# Fitting a nanobody to a helix-turn-helix regulator

The target is a helix-turn-helix transcriptional regulator from Herpetosiphonaceae, and the binder is a 117-residue nanobody. Every structure and outcome here is a model's prediction, and none has been tested in the lab.

Target sequence: MDTVGQLINDLFQTHRKPDGKEYTHKEIFLATGGAIDPSYLSRLRHDKIPNPGRETLLALCRVFKVPPSYFFPELEHLAEGAPEPTTPQLQFRLALRASRLQPDVQEKLEQLFRALQGEDK

Starting nanobody: EVQLVESGGGLVQTGGSLRLSCTASGSISSFNGMGWYRQVPGTQYELVAGILSSGSTKYEDSVKGRFTISRDNAKNTLYLQMNSLKPEDTGMYYCAGNLRGSLRLSWGQGTQVTVSS

The two are predicted to dock like this:
């Protein structure tokens, strides 16, 4: 199971600047309007803060453009009205999110995955 | 949508001072944070100094104590006061700002700073 720090590290690796480099912690500080101090972000990424606050996670969601569920993947199967996916569906969805492909590419790959699961019976 | 225009670069001797200005076409309150980046010849862009709408600032270690970032909301202008300039400060300086809720930057066109020995 990924830690919050690992989930944050994945965001930096997949949501890079146009030149291919990761954002610096001071750049995140500016983008979040000061919600996440650079030293606090370093501690988050090194798993020194086991239960980060709600506002910290929301600030990361806003600037990285990910839904709040990104930080709680273990709860996706408790979603209201959604069928409980088997392990293959969950693994594929998590792999798409870890890949950090553009959202439209992720959507197309998810559509292909559903088609390959033999849904024409 | 918000355009940024830098000015104030130039040639100065070691130990000298320059003041860079960055004027926005719209309200600078549309930015969560603003900053100055520089590109030293043969190197990558680096954030030199940043400022939030609250006035809170961050500086690159090599400029701390010599450079001061400030903003004038009434004039929609961001400033960088550069004192005790060194040859290693030579580079192209860019004004940039983060729109609210975004990692994307609006960039200016840059202004050249050259520090002679």
């Amino acid at each position: 199971m990924d830690t919050v720090g690992q989930l944050i590290n994945d965001l930096f690796q997949t949501h890079r600047k146009p030149d291919g480099k990761e954002y610096t912690h001071k750049e995140i500080f500016l983008a979040t309007g000061g919600a996440i101090d650079p030293s606090y972000l370093s501690r988050l990424r090194h798993d020194k803060i086991p239960n980060p606050g709600r506002e910290t996670l929301l600030a990361l969601c806003r600037v990285f453009k990910v839904p709040p569920s990104y930080f709680f993947p273990e709860l996706e199967h408790l979603a209201e009205g959604a069928p409980e996916p088997t392990t293959p569906q969950l693994q594929f969805r998590l792999a798409l999110r870890a890949s950090r492909l553009q959202p439209d590419v992720q959507e197309k790959l998810e559509q292909l995955f559903r088609a390959l699961q033999g849904e024409d019976k | 949508e918000v355009q940024l225009v830098e000015s104030g670069g130039g040639l100065v001797q070691t130990g000298g001072s320059l003041r860079l200005s960055c004027t926005a076409s719209g309200s600078i309150s549309s930015f969560n944070g603003m900053g100055w980046y520089r590109q030293v010849p043969g190197t990558q862009y680096e954030l030199v100094a940043g400022i939030l709408s609250s006035g809170s600032t961050k500086y690159e270690d090599s400029v701390k104590g010599r450079f001061t970032i400030s903003r004038d909301n009434a004039k929609n202008t961001l400033y960088l006061q550069m004192n005790s300039l060194k040859p290693e400060d030579t580079g192209m300086y860019y004004c940039a700002g983060n729109l609210r809720g975004s990692l994307r930057l609006s960039w200016g066109q840059g202004t050249q700073v050259t520090v002679s020995s």

Residues are numbered sequentially along each chain, without an antibody numbering scheme.

The nanobody sits against the target helix running from K26 to T32 and the loop that follows. In CDR1, its N32 and G33 hydrogen-bond to the backbones of target A31 and L30, respectively. In CDR2, L52 and K58 lie against target F29, while L103 in CDR3 reaches a hydrophobic patch formed by target Y23, V63 and F64. Framework residues Y37, Q44 and L47 also make contact. This design is the first lead, and each round modifies the best design so far.

## 1. G50→K/L52→S

Binder G50 grazes target L30, and L52 rests against target F29, L30, G33 and G34. Grafting G50→K/L52→S onto the current lead is predicted to loosen its grip sharply, so the lead stays.

The variant cannot be placed confidently on the target. Crowding by the long, charged lysine or loss of leucine's hydrophobic surface could be responsible.

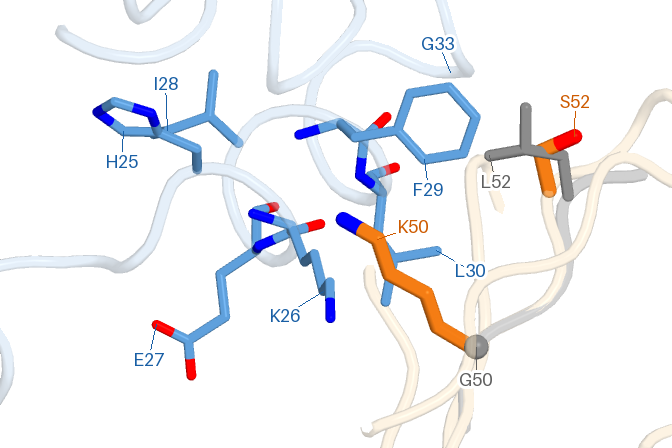
G50→K/L52→S overlaid on the lead's pose near target K26, F29, L30 and G33, with old side chains gray, new ones orange and target residues blue. In every panel, a dashed line is a polar contact in that particular model; only those that persist from model to model count as bonds in the text.

## 2. G101→S/L103→I

In CDR3, the backbone of G101 hydrogen-bonds to target K65, and L103 occupies the hydrophobic patch. Relative to the current lead, G101→S/L103→I seems to disfavor complex formation in the model, and is dropped.

Isoleucine keeps the patch and adds target I28, but the hydrogen bond disappears with serine. That loss, or isoleucine's different branching, may outweigh the added contact.

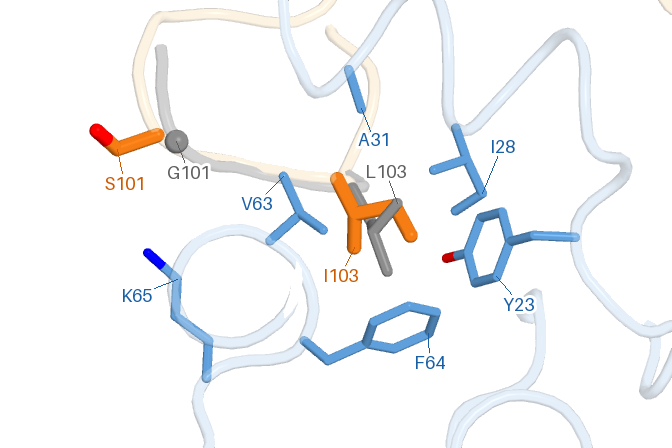
G101→S/L103→I with target Y23, I28, V63, F64 and K65.

## 3. I51→K/G101→A

Binder I51 only brushes target L30, while G101 bonds to target K65. Predicted binding for I51→K/G101→A shows a large loss against the current lead, which stands.

No reliable complex emerges. Isoleucine at this position usually points into a nanobody's core, so a charge might unsettle CDR2, though alanine could also contribute.

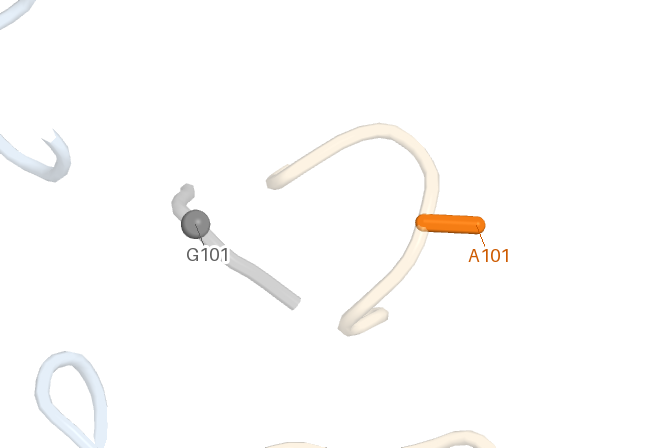
G101→A overlaid on the lead's pose, with no target residue close enough to draw.

## 4. L99→D/S102→T

In CDR3, L99 has no steady target contact and S102 just reaches target A31. Adding L99→D/S102→T is expected to weaken the lead's grip greatly, and neither change is kept.

The model finds no convincing placement. The old residues' sparse contacts do not explain so large an effect.

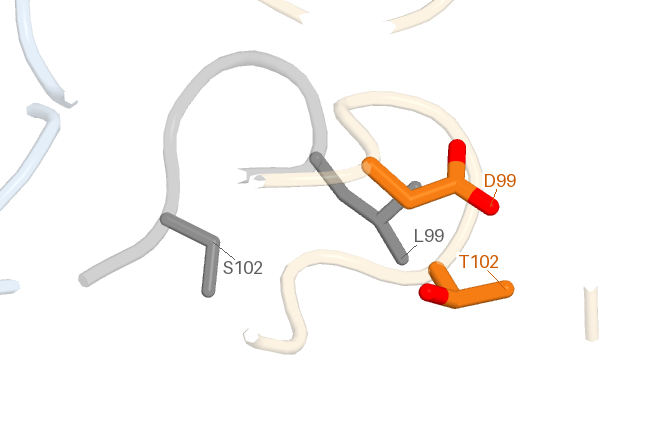
L99→D/S102→T overlaid on the lead's pose, with no target residue within drawing range.

## 5. N32→S

Binder N32 hydrogen-bonds to the backbone of target A31 and leans on target G33. Compared with the current lead, N32→S is predicted to favor complex formation, and the variant becomes the lead.

Serine bonds to the backbones of both target L30 and A31. A helix's last turn has exposed carbonyl oxygens, and a short hydroxyl side chain probably fits these better than asparagine does. Elsewhere, binder N98 gains contact with target L30 and L103 with target I28, while G101 loses its bond to target K65.

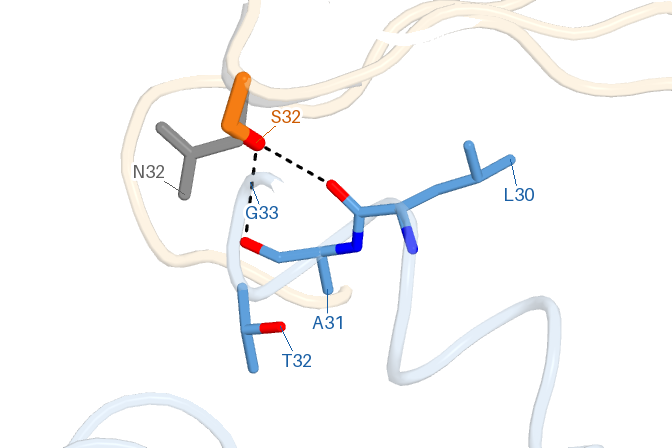
N32→S with target L30, A31, T32 and G33.

## 6. G50→W

Binder G50, at the start of CDR2, makes only glancing contact with target L30. For G50→W, computed binding falls far below that of the current lead, so glycine stays.

The variant has no dependable bound arrangement. A lightly touching glycine can look like room to grow, but its lack of a side chain may be what lets the target helix approach.

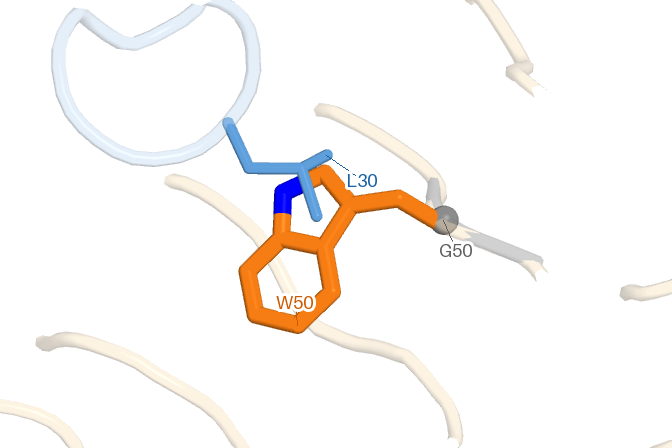
G50→W overlaid on the lead's pose beside target L30.

## 7. L52→A/K58→I

Binder L52 covers target F29, L30, G33 and G34. K58 lies against target K26, F29 and P38 and forms a salt bridge with target D37. Grafting on L52→A/K58→I improves the predicted grip, and both changes carry forward.

Alanine retains target F29 and G33. Isoleucine gives up the salt bridge but keeps lysine's other partners and adds target L30. Some packing by binder L47, N98 and L103 is lost. A nonpolar side chain may suit this helix face better than a lysine near the positive target K26, although neither change is tested alone.

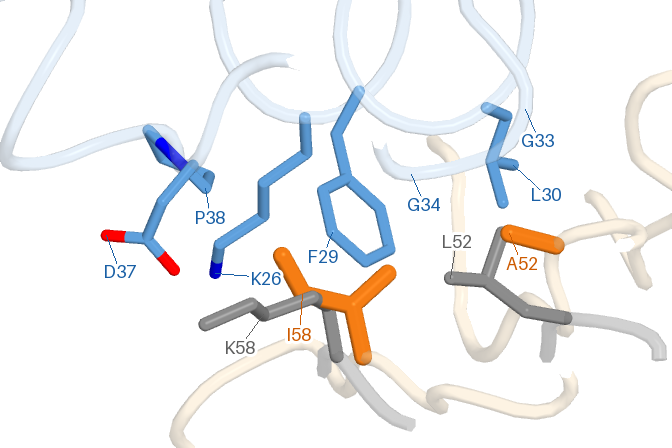
L52→A/K58→I with target K26, F29, L30, G33, D37 and P38.

## 8. S53→H

In CDR2, S53 skims target G33. Relative to the current lead, S53→H seems to leave modelled complex formation about the same, and is not adopted.

Histidine also just skims that glycine, suggesting that this side chain contributes little. New hydrogen bonds from binder Q44 to target K21 and from binder S54 to target G33 bring no evident benefit.

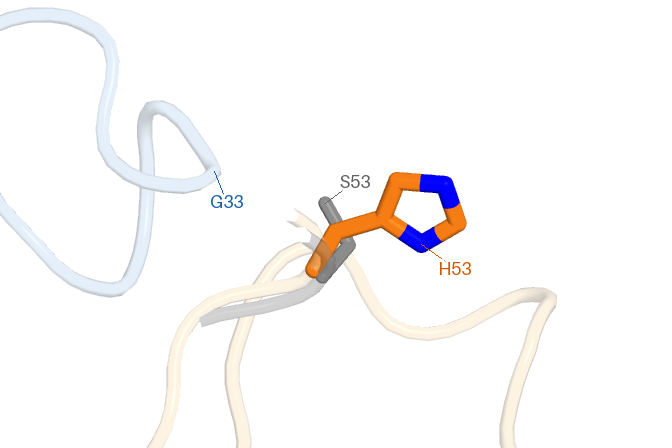
S53→H beside target G33.

## 9. G50→F/L103→F

Binder G50 lies close to target L30, and L103 sits on target Y23, V63 and F64. The binding prediction for G50→F/L103→F is a large loss, leaving the lead unchanged.

The complex cannot be modelled with confidence. Given the tryptophan result, a ring at position 50 is the likelier cause.

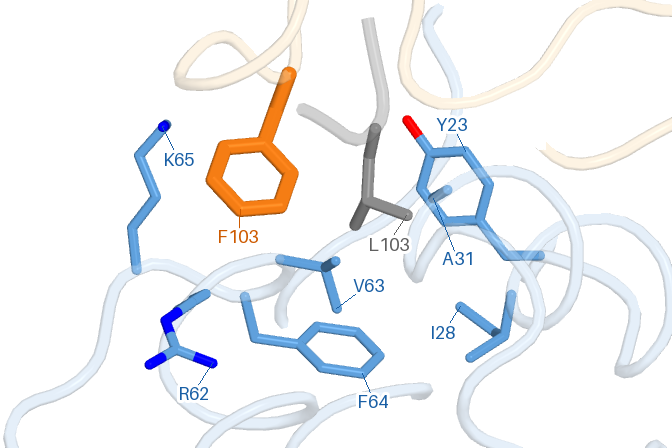
L103→F overlaid on the lead's pose near target Y23, I28, V63 and F64.

## 10. I51→L/L103→F

Binder I51 lightly touches target L30, and L103 holds the hydrophobic patch. Introducing I51→L/L103→F loosens the computed grip, and the pair is set aside.

Phenylalanine keeps the patch and extends to target I28 and A31, while binder E60 gains a salt bridge to target K26. The added contacts do not explain the decline. The ring can be accommodated, however, which supports position 50 as the main problem in the previous round.

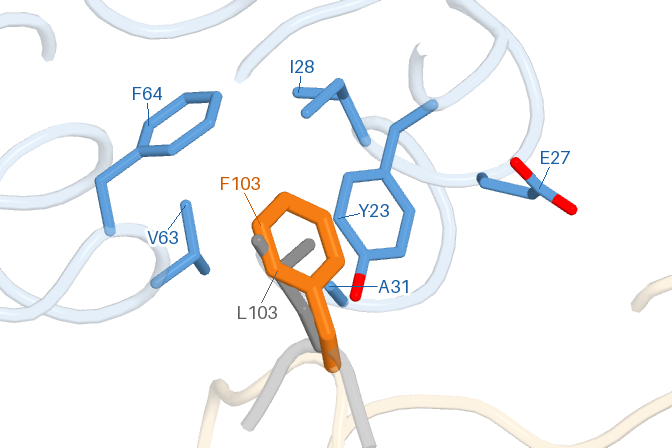
L103→F with target Y23, I28, A31, V63 and F64.

## 11. G50→N/I58→V/G101→Y

Binder G50 grazes target L30, I58 contacts target K26, F29, L30 and P38, and G101 now brushes target A31, R62 and V63. Against the current lead, G50→N/I58→V/G101→Y is predicted to strongly disfavor complex formation, and is discarded.

No trustworthy placement results. Replacing the glycines may cause crowding or backbone strain, and valine offers less packing surface, but these effects cannot be separated.

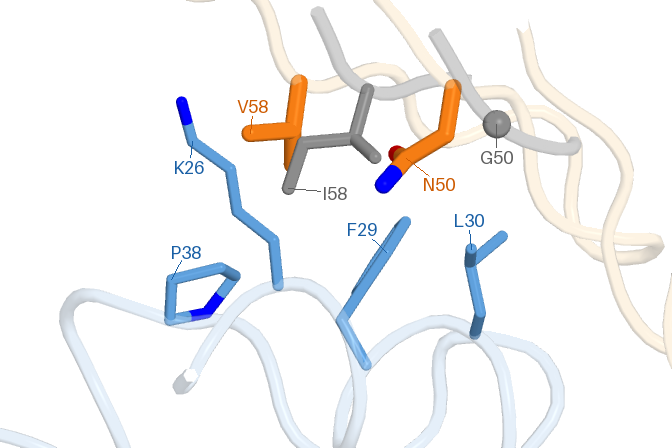
G50→N/I58→V with target K26, F29, L30 and P38.

## 12. S32→G

Binder S32 hydrogen-bonds to the backbones of target L30 and A31. Modelled binding for S32→G is weaker than for the current lead, so serine remains.

Glycine loses those bonds and keeps only faint contact, although binder G101 regains its bond to target K65. This single change supports the idea that serine's hydroxyl matters, beyond its small size.

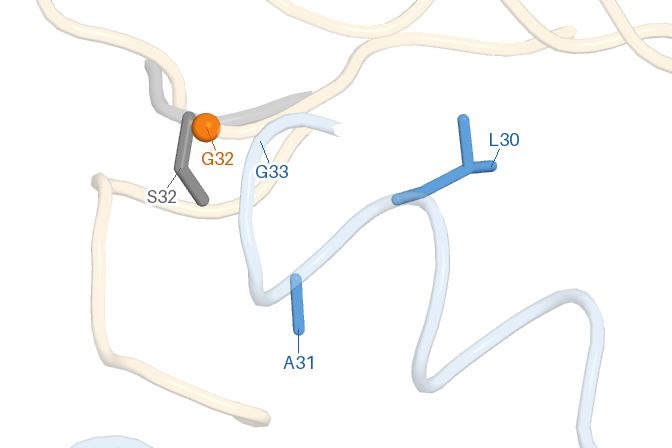
S32→G with target L30, A31 and G33.

## 13. G33→A/N98→T

Binder G33 bonds backbone to backbone with target L30, and N98 rests on target A31. Grafting G33→A/N98→T onto the current lead greatly loosens its predicted grip, and both are rejected.

Alanine presses against target L30 without the hydrogen bond, and threonine makes no steady contact. Binder S32 also loses its bond to target A31, and A52 its contact with target F29. Even a methyl group may push CDR1 off the helix end, though threonine could share the blame.

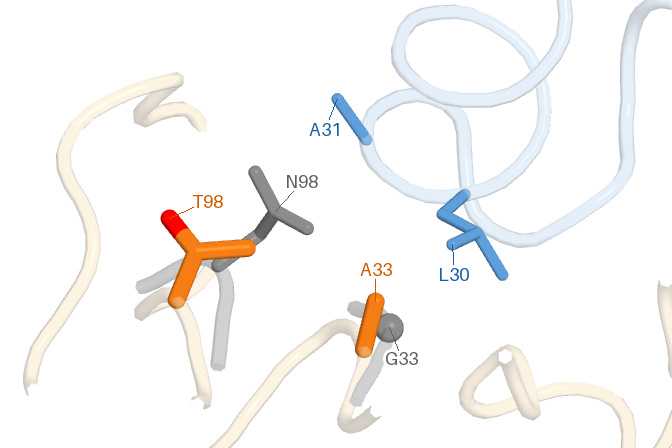
G33→A/N98→T with target L30 and A31.

## 14. S54→N/I58→F

In CDR2, S54 skirts target G33 and G34, while I58 nestles among target K26, F29, L30 and P38. Relative to the current lead, S54→N/I58→F appears to disfavor the modelled complex, so the lead holds.

Asparagine hydrogen-bonds to the backbones of both target glycines. Phenylalanine, however, keeps only target K26, and neighboring binder Y59 loses its backbone bond to that residue. A poorly fitting ring probably outweighs the new bonds.

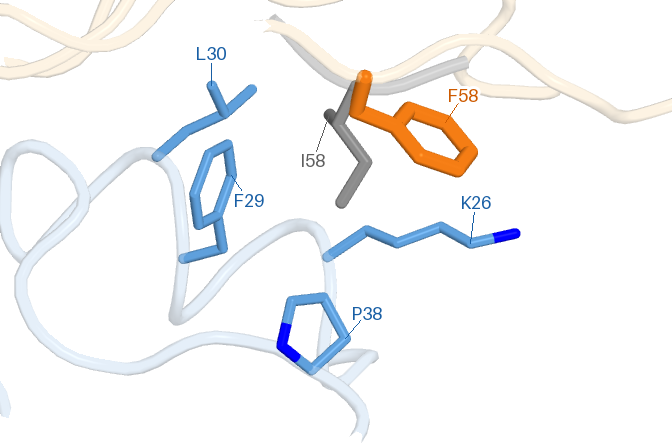
I58→F with target K26, F29, L30 and P38.

## 15. S56→L

In CDR2, S56 lies against target F29. Predicted binding for S56→L is roughly level with the current lead, which is retained.

Leucine touches the same ring and finds no new partner, so extra hydrophobic bulk seems to offer little here.

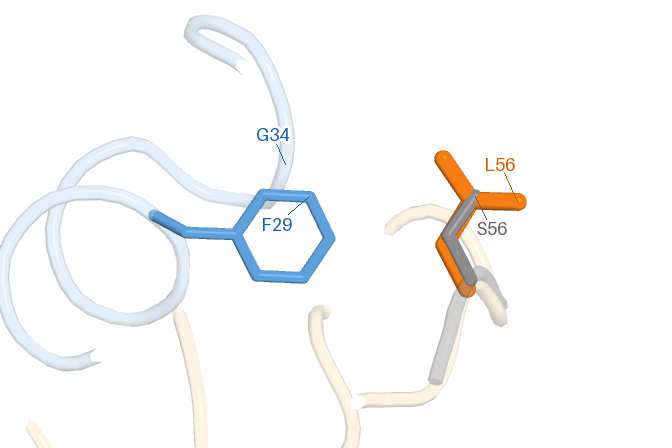
S56→L with target F29 and G34.

## 16. G50→L/G101→P

Binder G50 has slight contact with target L30, as G101 does with target A31, R62 and V63. Adding G50→L/G101→P is expected to weaken the grip severely, and both glycines stay.

Leucine contacts target K26, F29 and L30, but binder G33 loses its backbone bond to target L30, and binder L47 loses its packing there. This suggests that leucine wedges the helix out of position. Proline makes only marginal contacts and may also constrain CDR3.

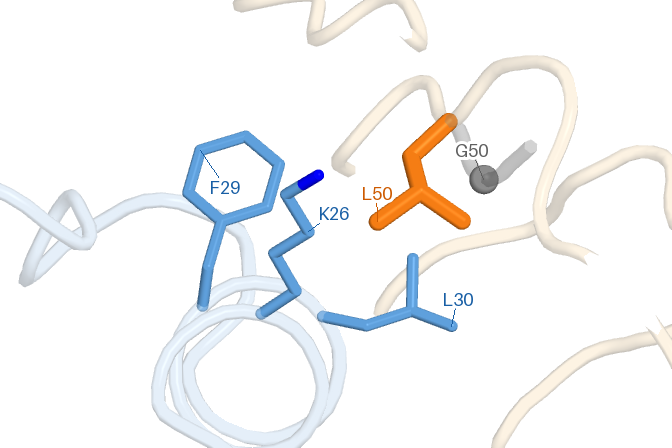
G50→L with target K26, F29 and L30.

## 17. S54→N/S56→G/S102→D

Binder S54 brushes target G33 and G34, S56 rests on target F29, and S102 grazes target A31. Relative to the current lead, S54→N/S56→G/S102→D is predicted to favor complex formation, and all three changes are kept.

N54 hydrogen-bonds to the backbones of target G33 and G34, this time with binder I58 in place. G56 hardly reaches target F29, while D102 forms a salt bridge with target K65. An amide suits the exposed backbone of a glycine-rich loop, and a carboxylate complements lysine. Both plausibly help, but the credit belongs to the set.

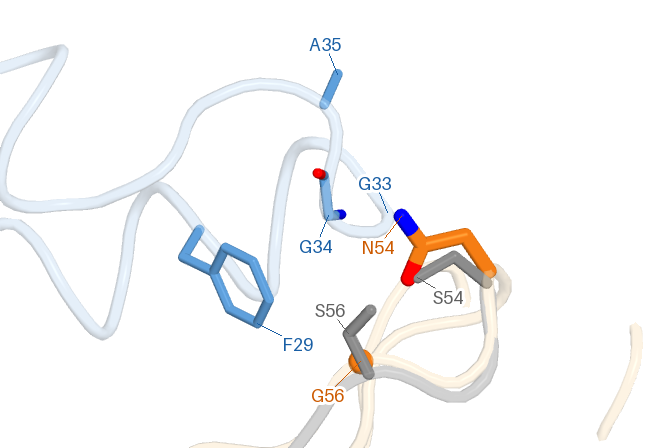
S54→N/S56→G with target F29, G33, G34 and A35.

## 18. G33→D/S53→K/L103→Y

Binder G33 bonds to the backbone of target L30, S53 skims target G33, and L103 covers the hydrophobic patch. Computed binding for G33→D/S53→K/L103→Y shows a large loss, and the lead is unchanged.

The model cannot settle on a complex. Aspartate at binder position 33 is a reasonable suspect, since even alanine there accompanied a steep decline, but the other changes may contribute.

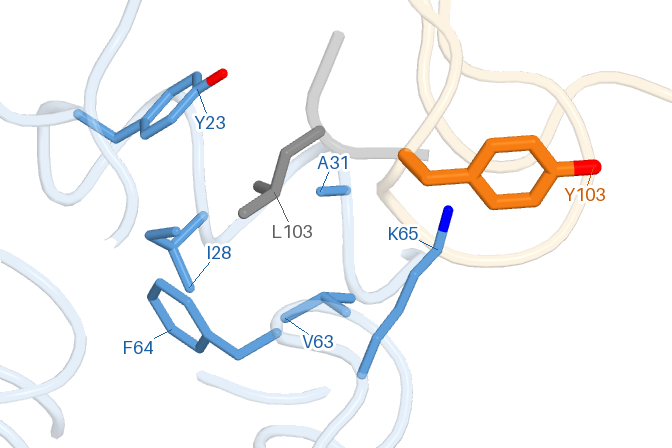
L103→Y overlaid on the lead's pose near target Y23, I28, V63 and F64.

## 19. S32→G/G56→V

Binder S32 bonds to target L30 and A31, and G56 lies at the edge of target F29. Grafting on S32→G/G56→V sharply loosens the predicted grip, so neither is kept.

Valine settles against target F29 and binder G101 gains hydrogen bonds, but serine's bonds vanish and binder N54 no longer lies snugly against target G34. Losing the hydroxyl probably hurts again, and valine may add to the cost by disturbing the CDR2 turn.

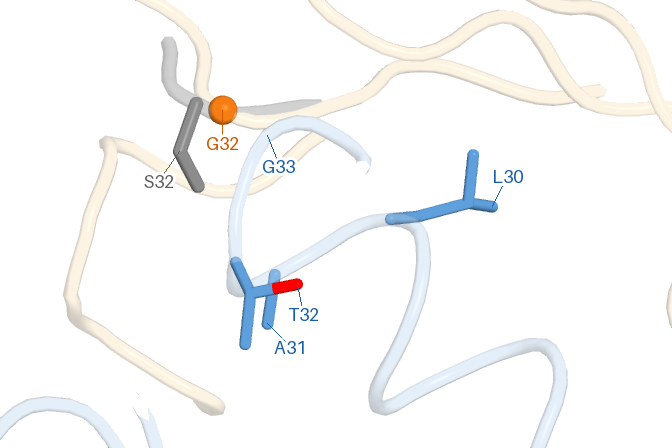
S32→G with target L30, A31, T32 and G33.

## The resulting design

The best design comes from round 17 and carries N32→S/L52→A/S54→N/S56→G/K58→I/S102→D. It is predicted to bind far better than the starting nanobody, with a confidently modelled interface.

Final sequence: EVQLVESGGGLVQTGGSLRLSCTASGSISSFSGMGWYRQVPGTQYELVAGIASNGGTIYEDSVKGRFTISRDNAKNTLYLQMNSLKPEDTGMYYCAGNLRGDLRLSWGQGTQVTVSS

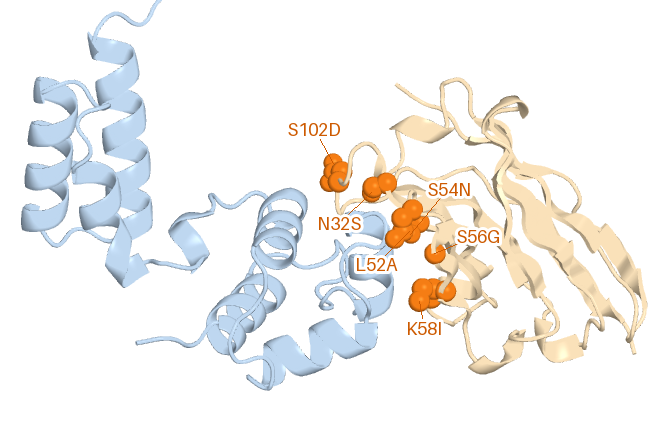
The final complex, with the target pale blue, the binder pale orange and side chains that differ from the start as orange spheres.

## What this target wants from a binder

The predictions favor a close approach to the helix end at target L30 and A31. Serine is the best residue tried at binder position 32, apparently for its short hydrogen-bonding side chain, and glycine at 33 supplies a backbone bond. Position 50 also favors glycine: every variant replacing it fares far worse, although only tryptophan is tested alone.

Around target F29, the preferred pairing is a small alanine at binder position 52 and an aliphatic isoleucine at 58, with binder Y59 bonding to target K26. The patch at target Y23, V63 and F64 is well served by leucine at 103. At the edges, the predictions favor an amide at 54 facing the target's glycine loop and an acid at 102 facing target K65, introduced together with glycine at 56.

The models argue against side chains at binder positions 33 and 50. Less directly, since these changes always come with others, they discourage aromatic rings at 58 and 103 and replacements for I51 or G101. Extra bulk at 53 or 56 brings no predicted gain, and added contacts tend not to pay when they displace hydrogen bonds to the end of the target helix.